# Shaping a minibinder for RsfS

Let's begin with a tryptophan on a strand of our target, the ribosomal silencing factor RsfS from Bacteroidia. Around it lie hydrophobic side chains, acidic residues and backbone groups available for hydrogen bonding.

Here is the target: MKKTNTEFLLNQIVESIQDKKGKKVVVADLTSIEDTITNYFIICEGYSPNQVSSIANNVKEEVKENAGEAPLVVDGLRNAEWVAMDYADVIVHIFQPEARNFYNLETLWADAQLKSIPDID

And here is our starting minibinder, 65 residues long: MTEPERLQKMVDEGFEAVMKKVKPSMTKKEKLNKVYEYTKGSGSFLFYILLFAMVFPELEEEARQ

Here is the predicted structure of the unmutated complex.
Amino acid sequence: MKKTNTEFLLNQIVESIQDKKGKKVVVADLTSIEDTITNYFIICEGYSPNQVSSIANNVKEEVKENAGEAPLVVDGLRNAEWVAMDYADVIVHIFQPEARNFYNLETLWADAQLKSIPDID
Amino acid sequence: MTEPERLQKMVDEGFEAVMKKVKPSMTKKEKLNKVYEYTKGSGSFLFYILLFAMVFPELEEEARQ
Repeated sequence: MKKTNTEFLLNQIVESIQDKKGKKVVVADLTSIEDTITNYFIICEGYSPNQVSSIANNVKEEVKENAGEAPLVVDGLRNAEWVAMDYADVIVHIFQPEARNFYNLETLWADAQLKSIPDID
Repeated sequence: MTEPERLQKMVDEGFEAVMKKVKPSMTKKEKLNKVYEYTKGSGSFLFYILLFAMVFPELEEEARQ
């Protein structure tokens, strides 16, 4: 079923983020944690509200085009300090740096398996 | 007040409200559903994520008792 496509969805999201120069991409694997909010987080940053919005829009457009998935929820675009995009198995988080440091989502799920994706130049 | 400070204030208030409704007879899943119920009226997915993140560790510590 669609669950065999989660790896493809994760890869498309990461590529869409990096295509718009999103930086410091972390994939949090939550699949070992029972009853938690989702299976994966993808966390990244853009340095300005415009870049955060550009990343979010590109994720939405490219994932729809390439994976056939639309987000169930998108929140935070008005201020673009923190945008969350719900793809059911994956929640994408796009932060400005100050907001990322404040919320510190990577540490809130202590048992998450974290993987840093190298930035591209 | 900044947006992060506004959200955190909502989360602190929501945490107290949710924990008052949680009972020992509930399963972990039922307790976590109180987070969803509390936040769904707000229309804020960010609020849901943060409140979930605050409540979830408390329930994990209970399970380790």

Every structure and every verdict on binding here comes from computation, not experiment.

At the start, the binder's third helix does most of the touching, running from target Asp75 past that tryptophan, Trp82, to the target loop spanning Ile33 to Ile37. Each trial makes replacements in the binder and is compared with the best design so far.

## Trial 1: Positions 32 and 45

We start with p.Leu32Val and p.Phe45Pro, and predicted affinity decreases sharply. The binder sits differently: position 32 moves from target Asp35 to Leu72. Phe45 covers a target strand patch of Val73, Asp75, Ala84, Asp86 and Ile91, whereas proline meets Gly76 and Trp82. Proline has no amide hydrogen, which may explain the lost backbone bond to Asp75.

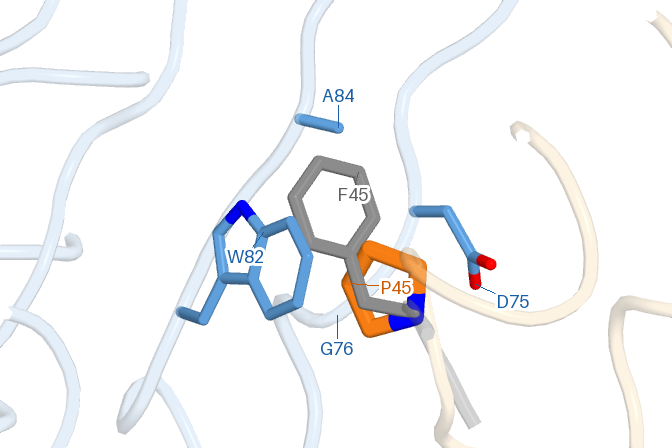
Here is p.Phe45Pro, with the old binder laid onto the new pose, the old side chain gray, the new orange, and target Asp75, Gly76, Trp82 and Ala84 blue. The close-ups each come from a single predicted structure, whose polar contacts are dashed; the text follows the consensus of the predictions, so the two can differ.

## Trial 2: Position 52

With p.Phe52Asp, predicted affinity hardly moves, and we keep phenylalanine. Aspartate retains target Ile37 but gives up Thr36 and Trp109, suggesting that the ring's packing is dispensable.

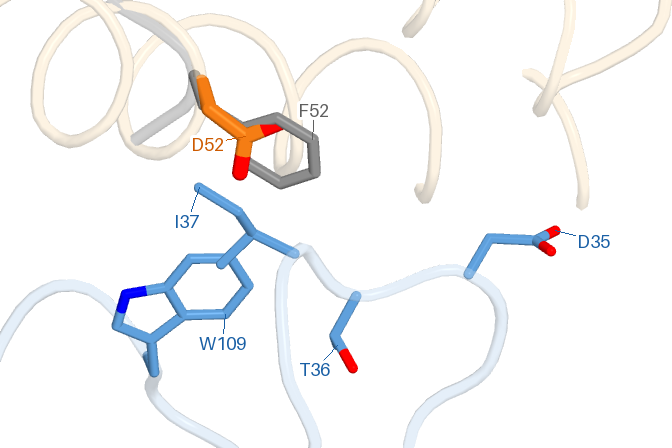
We see p.Phe52Asp beside target Thr36, Ile37 and Trp109.

## Trial 3: Positions 28 and 50

Together, p.Lys28Asn and p.Leu50Tyr are expected to hurt badly. Asn28 only grazes target Asp35, where lysine offers a complementary charge. Tyr50 adds target Leu105 and Leu108 to Trp82 and Tyr103, but the binder shifts, perhaps to fit the larger ring.

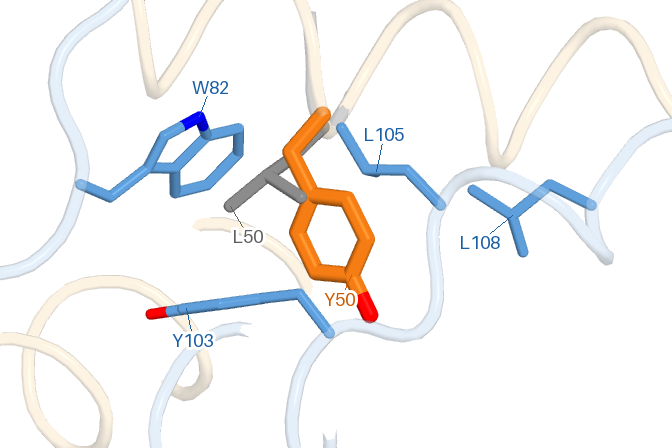
Target Trp82, Tyr103, Leu105 and Leu108 appear with p.Leu50Tyr.

## Trial 4: Position 45

Next, p.Phe45Tyr leaves predicted affinity about level and is not adopted. Tyrosine keeps the backbone bond to target Asp75 and hydrogen-bonds to Asp86, but loses Ala84 and Ile91. The polar gain may offset the lost packing.

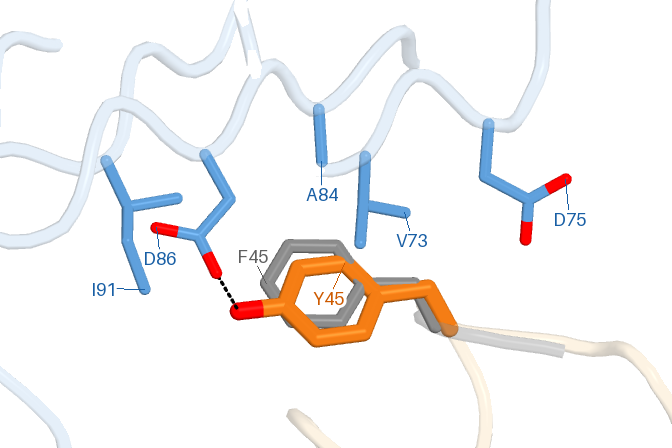
This is p.Phe45Tyr with target Asp75, Ala84, Asp86 and Ile91.

## Trial 5: Positions 21 and 46

With p.Lys21Leu and p.Leu46Gln, predicted affinity increases, and both carry forward. Position 21 has no lasting target contact before or after. Gln46 gives up target Ala84, stays against Asp75 and Trp82, and adds a hydrogen bond to the Trp82 backbone. Leucine's side chain cannot make that bond, a plausible reason for the gain, though neither replacement is tested alone.

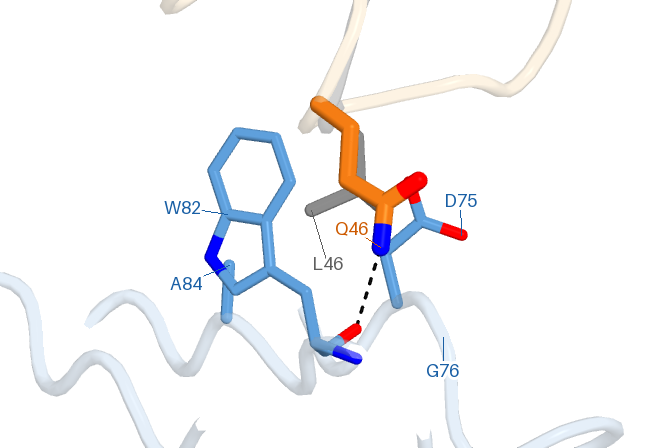
We see p.Leu46Gln near target Asp75, Trp82 and Ala84.

## Trial 6: Positions 52 and 56

Pairing p.Phe52Leu with p.Phe56Tyr is expected to hurt greatly. Both positions lose target Thr36, and binder Ile49 loses target Ile37. Leu52 reaches target Trp109 and Tyr56 bonds to the target's Glu34 backbone, but apparently these do not compensate.

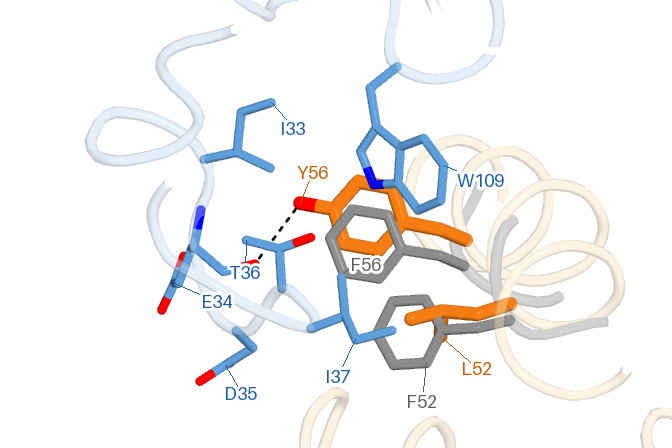
Here p.Phe56Tyr and p.Phe52Leu appear with target Ile33 through Ile37 and Trp109.

## Trial 7: Position 46

The replacement p.Gln46His is expected to make little difference, so glutamine stays. Histidine preserves the bonds to target Asp75 and the Trp82 backbone, suggesting that either polar side chain can serve.

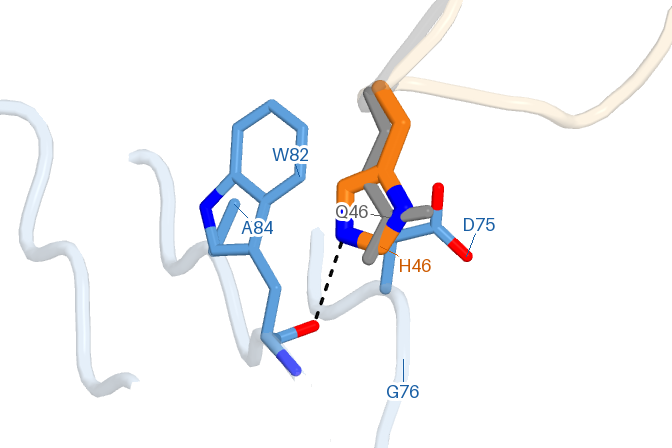
Target Asp75 and Trp82 accompany p.Gln46His.

## Trial 8: Positions 8 and 56

Now p.Gln8Met and p.Phe56His are expected to help, and we keep both. Met8 lies against target Phe102 and Tyr103, where glutamine has no stable contact. His56 trades packing on target Ile33 for hydrogen bonds to the Glu34 and Asp35 backbone. A hydrophobic chain meets aromatic rings and a polar ring meets backbone; either could supply the gain.

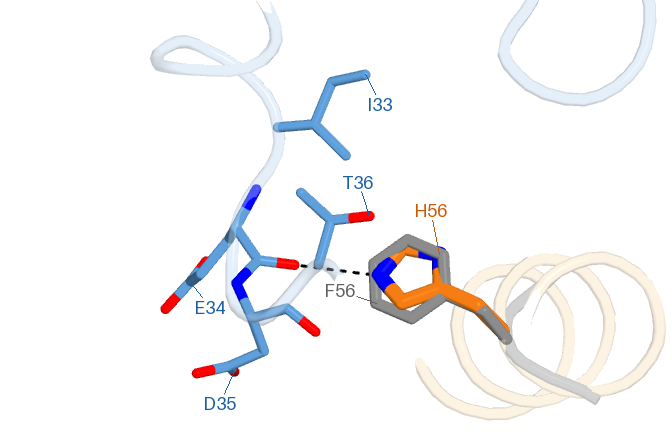
This is p.Phe56His beside target Ile33, Glu34, Asp35 and Thr36.

## Trial 9: Positions 46 and 49

With p.Gln46Val and p.Ile49Leu, predicted affinity decreases steeply. The binder cannot be placed reliably, so we have only the old contacts. Valine lacks the polar group for bonding to target Trp82, and leucine may fit poorly where Ile49 meets target Ile37, Trp82, His93 and Trp109.

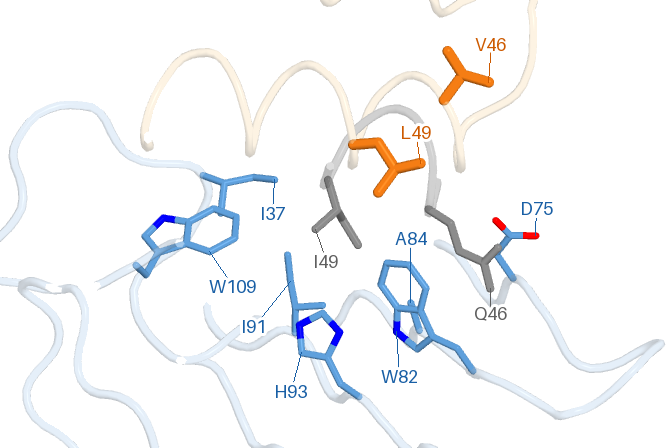
Laid onto the earlier pose, p.Ile49Leu and p.Gln46Val appear with target Ile37, Asp75, Trp82 and His93.

## Trial 10: Position 45

On its own, p.Phe45Arg is expected to hurt severely. No trustworthy arrangement emerges. Despite target Asp75 and Asp86, a long, charged side chain seems a poor substitute for a ring over Val73, Ala84 and Ile91.

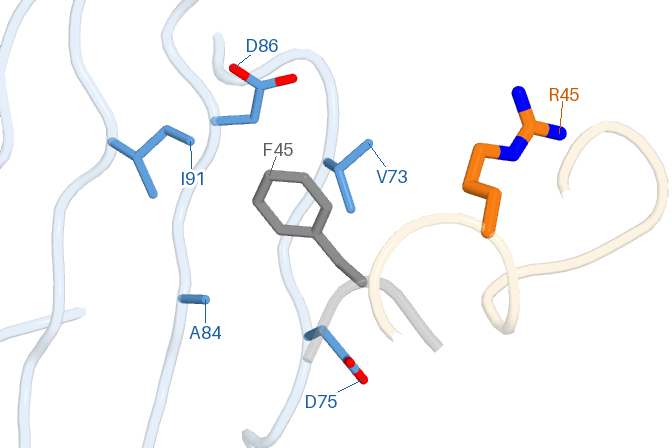
We see p.Phe45Arg, superimposed on the earlier pose, with target Val73, Asp75, Asp86 and Ile91.

## Trial 11: Positions 45 and 53

Combine p.Phe45Asn with p.Ala53Trp, and predicted affinity decreases greatly. The binder's placement is again uncertain. Asparagine may cover the strand patch poorly, while tryptophan may crowd the spot where Ala53 meets target Leu108 and Trp109.

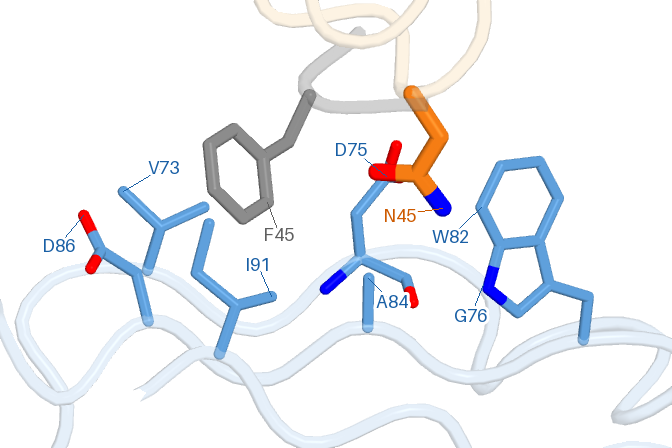
Here p.Phe45Asn is laid onto the earlier pose near target Val73, Asp75 and Ala84.

## Trial 12: Positions 29 and 56

The pair p.Lys29Tyr and p.His56Ser is expected to hurt substantially. Lys29 rests on target Asp35 and His56 bonds to that loop's backbone, but neither successor holds a contact. Lost charge, shorter reach or both may be responsible.

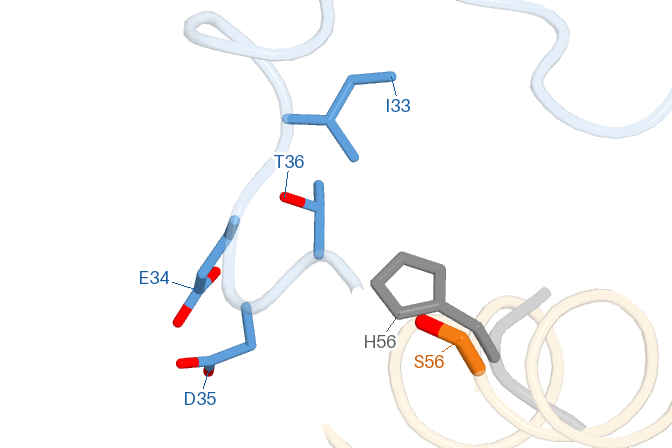
Target Glu34, Asp35 and Thr36 appear with p.His56Ser.

## Trial 13: Position 57

With p.Pro57Gln alone, predicted affinity increases, giving a new best design so far. Proline makes no persistent contact, whereas glutamine lies against target Leu108 and Trp109 and bonds to the Leu108 backbone. Neighbouring binder His56 also gains packing and a hydrogen bond with target Trp109. Removing proline may let this stretch of helix settle more comfortably.

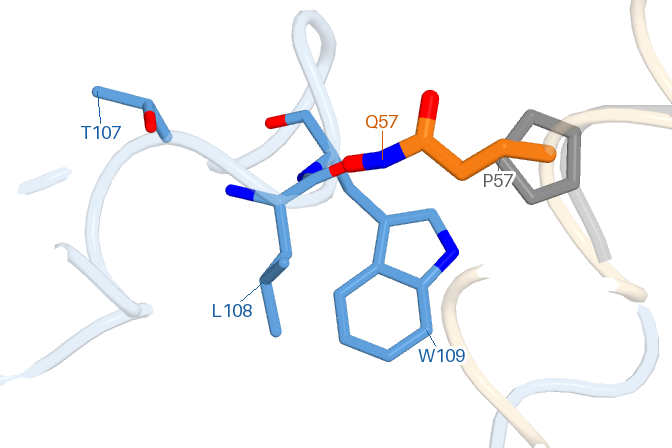
This is p.Pro57Gln with target Thr107, Leu108 and Trp109.

## Trial 14: Positions 30 and 52

After p.Glu30Gln and p.Phe52His, predicted affinity is essentially unchanged, and neither is kept. Position 30 remains unengaged. His52 holds target Thr36 and Ile37 without Trp109, again suggesting tolerance at this position.

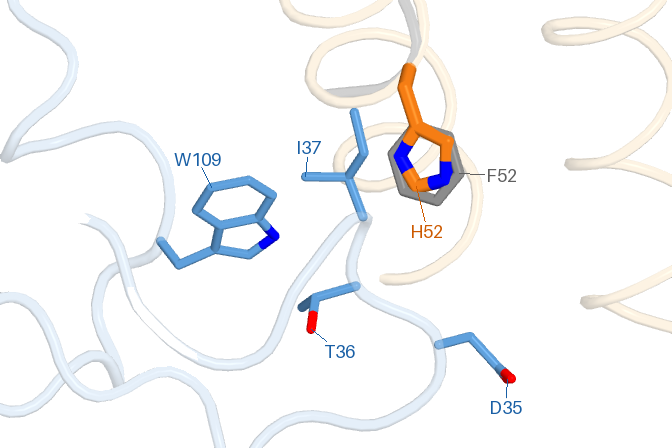
We see p.Phe52His near target Thr36, Ile37 and Trp109.

## Trial 15: Positions 46 and 52

Likewise made as a pair, p.Gln46Asn and p.Phe52Asn are expected to be roughly neutral, and we leave them behind. Asn46 reproduces glutamine's bonds, while Asn52 retains only target Ile37. Binder His56 loses some loop contacts, perhaps balanced by a new bond from binder Ser44 to target Asp75.

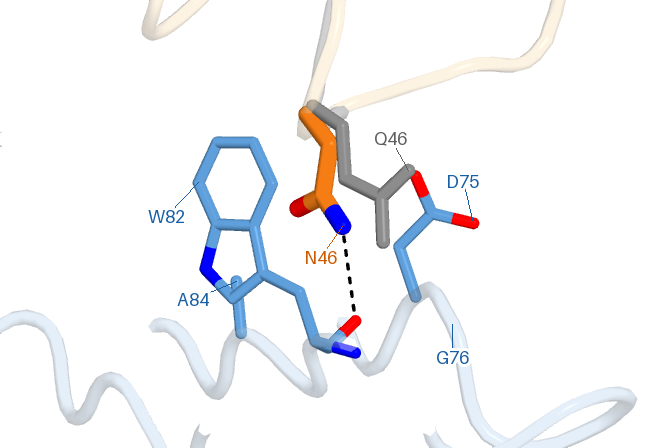
Here is p.Gln46Asn beside target Asp75 and Trp82.

## Trial 16: Positions 45 and 56

With p.Phe45Val and p.His56Phe, predicted affinity decreases sharply. Val45 keeps the backbone bond to target Asp75 but loses Val73, Asp86 and Ile91. Phe56 touches target Ile33 and Thr36 but cannot make histidine's hydrogen bonds. Either loss could matter.

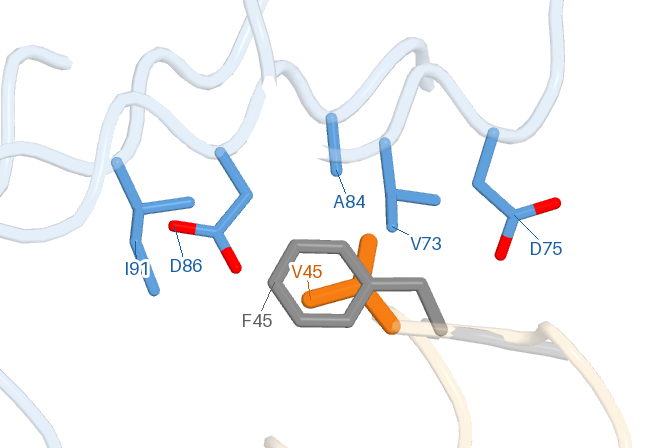
Target Val73, Asp75, Ala84, Asp86 and Ile91 accompany p.Phe45Val.

## Trial 17: Positions 50 and 52

Together, p.Leu50Met and p.Phe52Ile are expected to hurt. Met50 adds target Leu108, while Ile52 gives up target Thr36 and Trp109. Other replacements at 52 shed those contacts harmlessly, so a likelier cause is that binder His56 also loses its bonds to the target's Glu34 and Asp35 backbone.

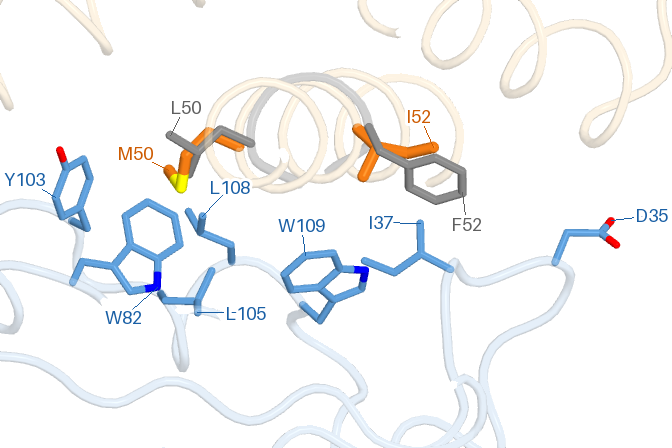
We see p.Leu50Met and p.Phe52Ile with target Ile37, Trp82, Tyr103, Leu108 and Trp109.

## Trial 18: Position 45

Now take p.Phe45Val by itself: predicted affinity decreases. Valine touches target Val73 and Asp75 but misses Ala84, Asp86 and Ile91, apparently too small to span the patch. The drop is milder than in trial 16, suggesting that replacing His56 adds to the cost there.

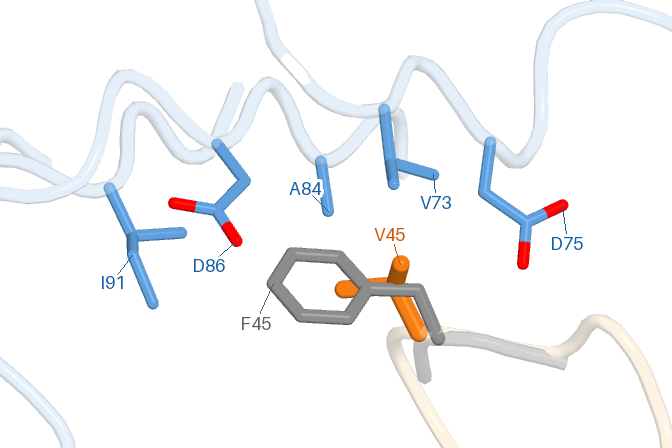
This is p.Phe45Val near target Val73, Asp75, Ala84 and Ile91.

## Trial 19: Positions 45 and 56

The replacements p.Phe45Leu and p.His56Tyr are expected to hurt. Leu45 covers the target's strand patch except Ile91. Tyr56 touches only target Ile33, without histidine's bonds to Glu34, Asp35 and Trp109. That looks like the larger disruption, though we cannot separate the effects.

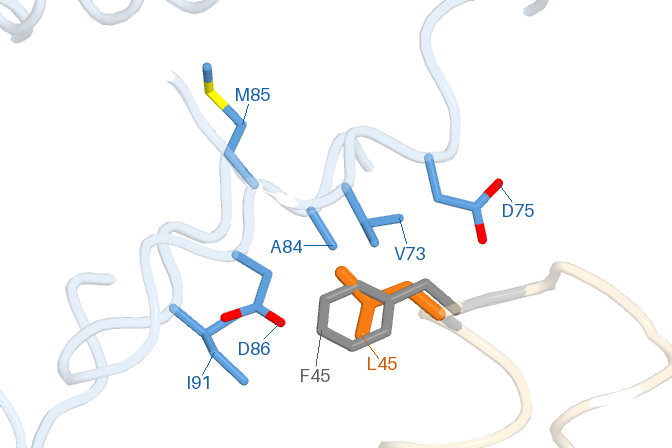
Here p.Phe45Leu appears with target Val73, Asp75, Ala84, Asp86 and Ile91.

## The resulting design and its lessons

The overall best comes from trial 13 and carries p.Gln8Met, p.Lys21Leu, p.Leu46Gln, p.Phe56His and p.Pro57Gln. Its interface is confidently modelled, and its predicted affinity is far above the starting design's.

Here is its sequence: MTEPERLMKMVDEGFEAVMKLVKPSMTKKEKLNKVYEYTKGSGSFQFYILLFAMVHQELEEEARQ

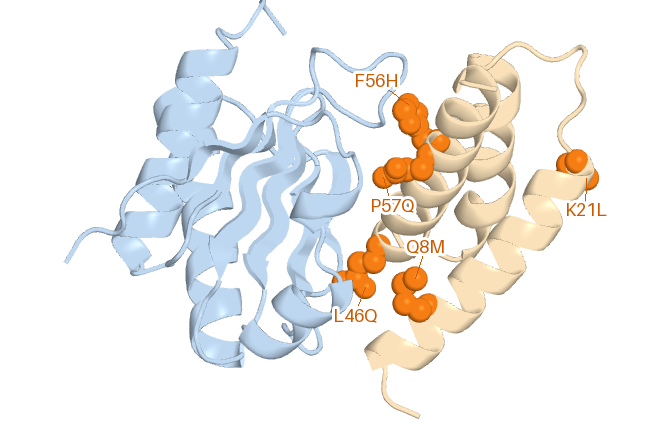
The whole complex shows the target in pale blue, the binder in pale orange and the side chains that differ from the start as orange spheres.

So what does RsfS want? The predictions favor an aromatic ring at binder position 45, phenylalanine or tyrosine, over the target's strand patch. At 46 they favor a polar side chain that bonds to the target's Trp82 backbone, with glutamine, histidine and asparagine all appearing to serve. Binder Ile49, Leu50 and Ala53 supply the hydrophobic middle, while 52 accepts several polar residues.

Farther along, the predictions favor histidine at 56 and glutamine at 57, hydrogen-bonding to the target's loops. Binder Met8 against target Phe102 and Tyr103, and binder Lys28 and Lys29 beside target Asp35, also look useful, though they are only tested in pairs of replacements.

The predictions argue against arginine or valine at 45. More tentatively, because the replacements come paired, they also argue against proline or asparagine there, extra bulk at 50 or 53, and giving up histidine's hydrogen bonds at 56.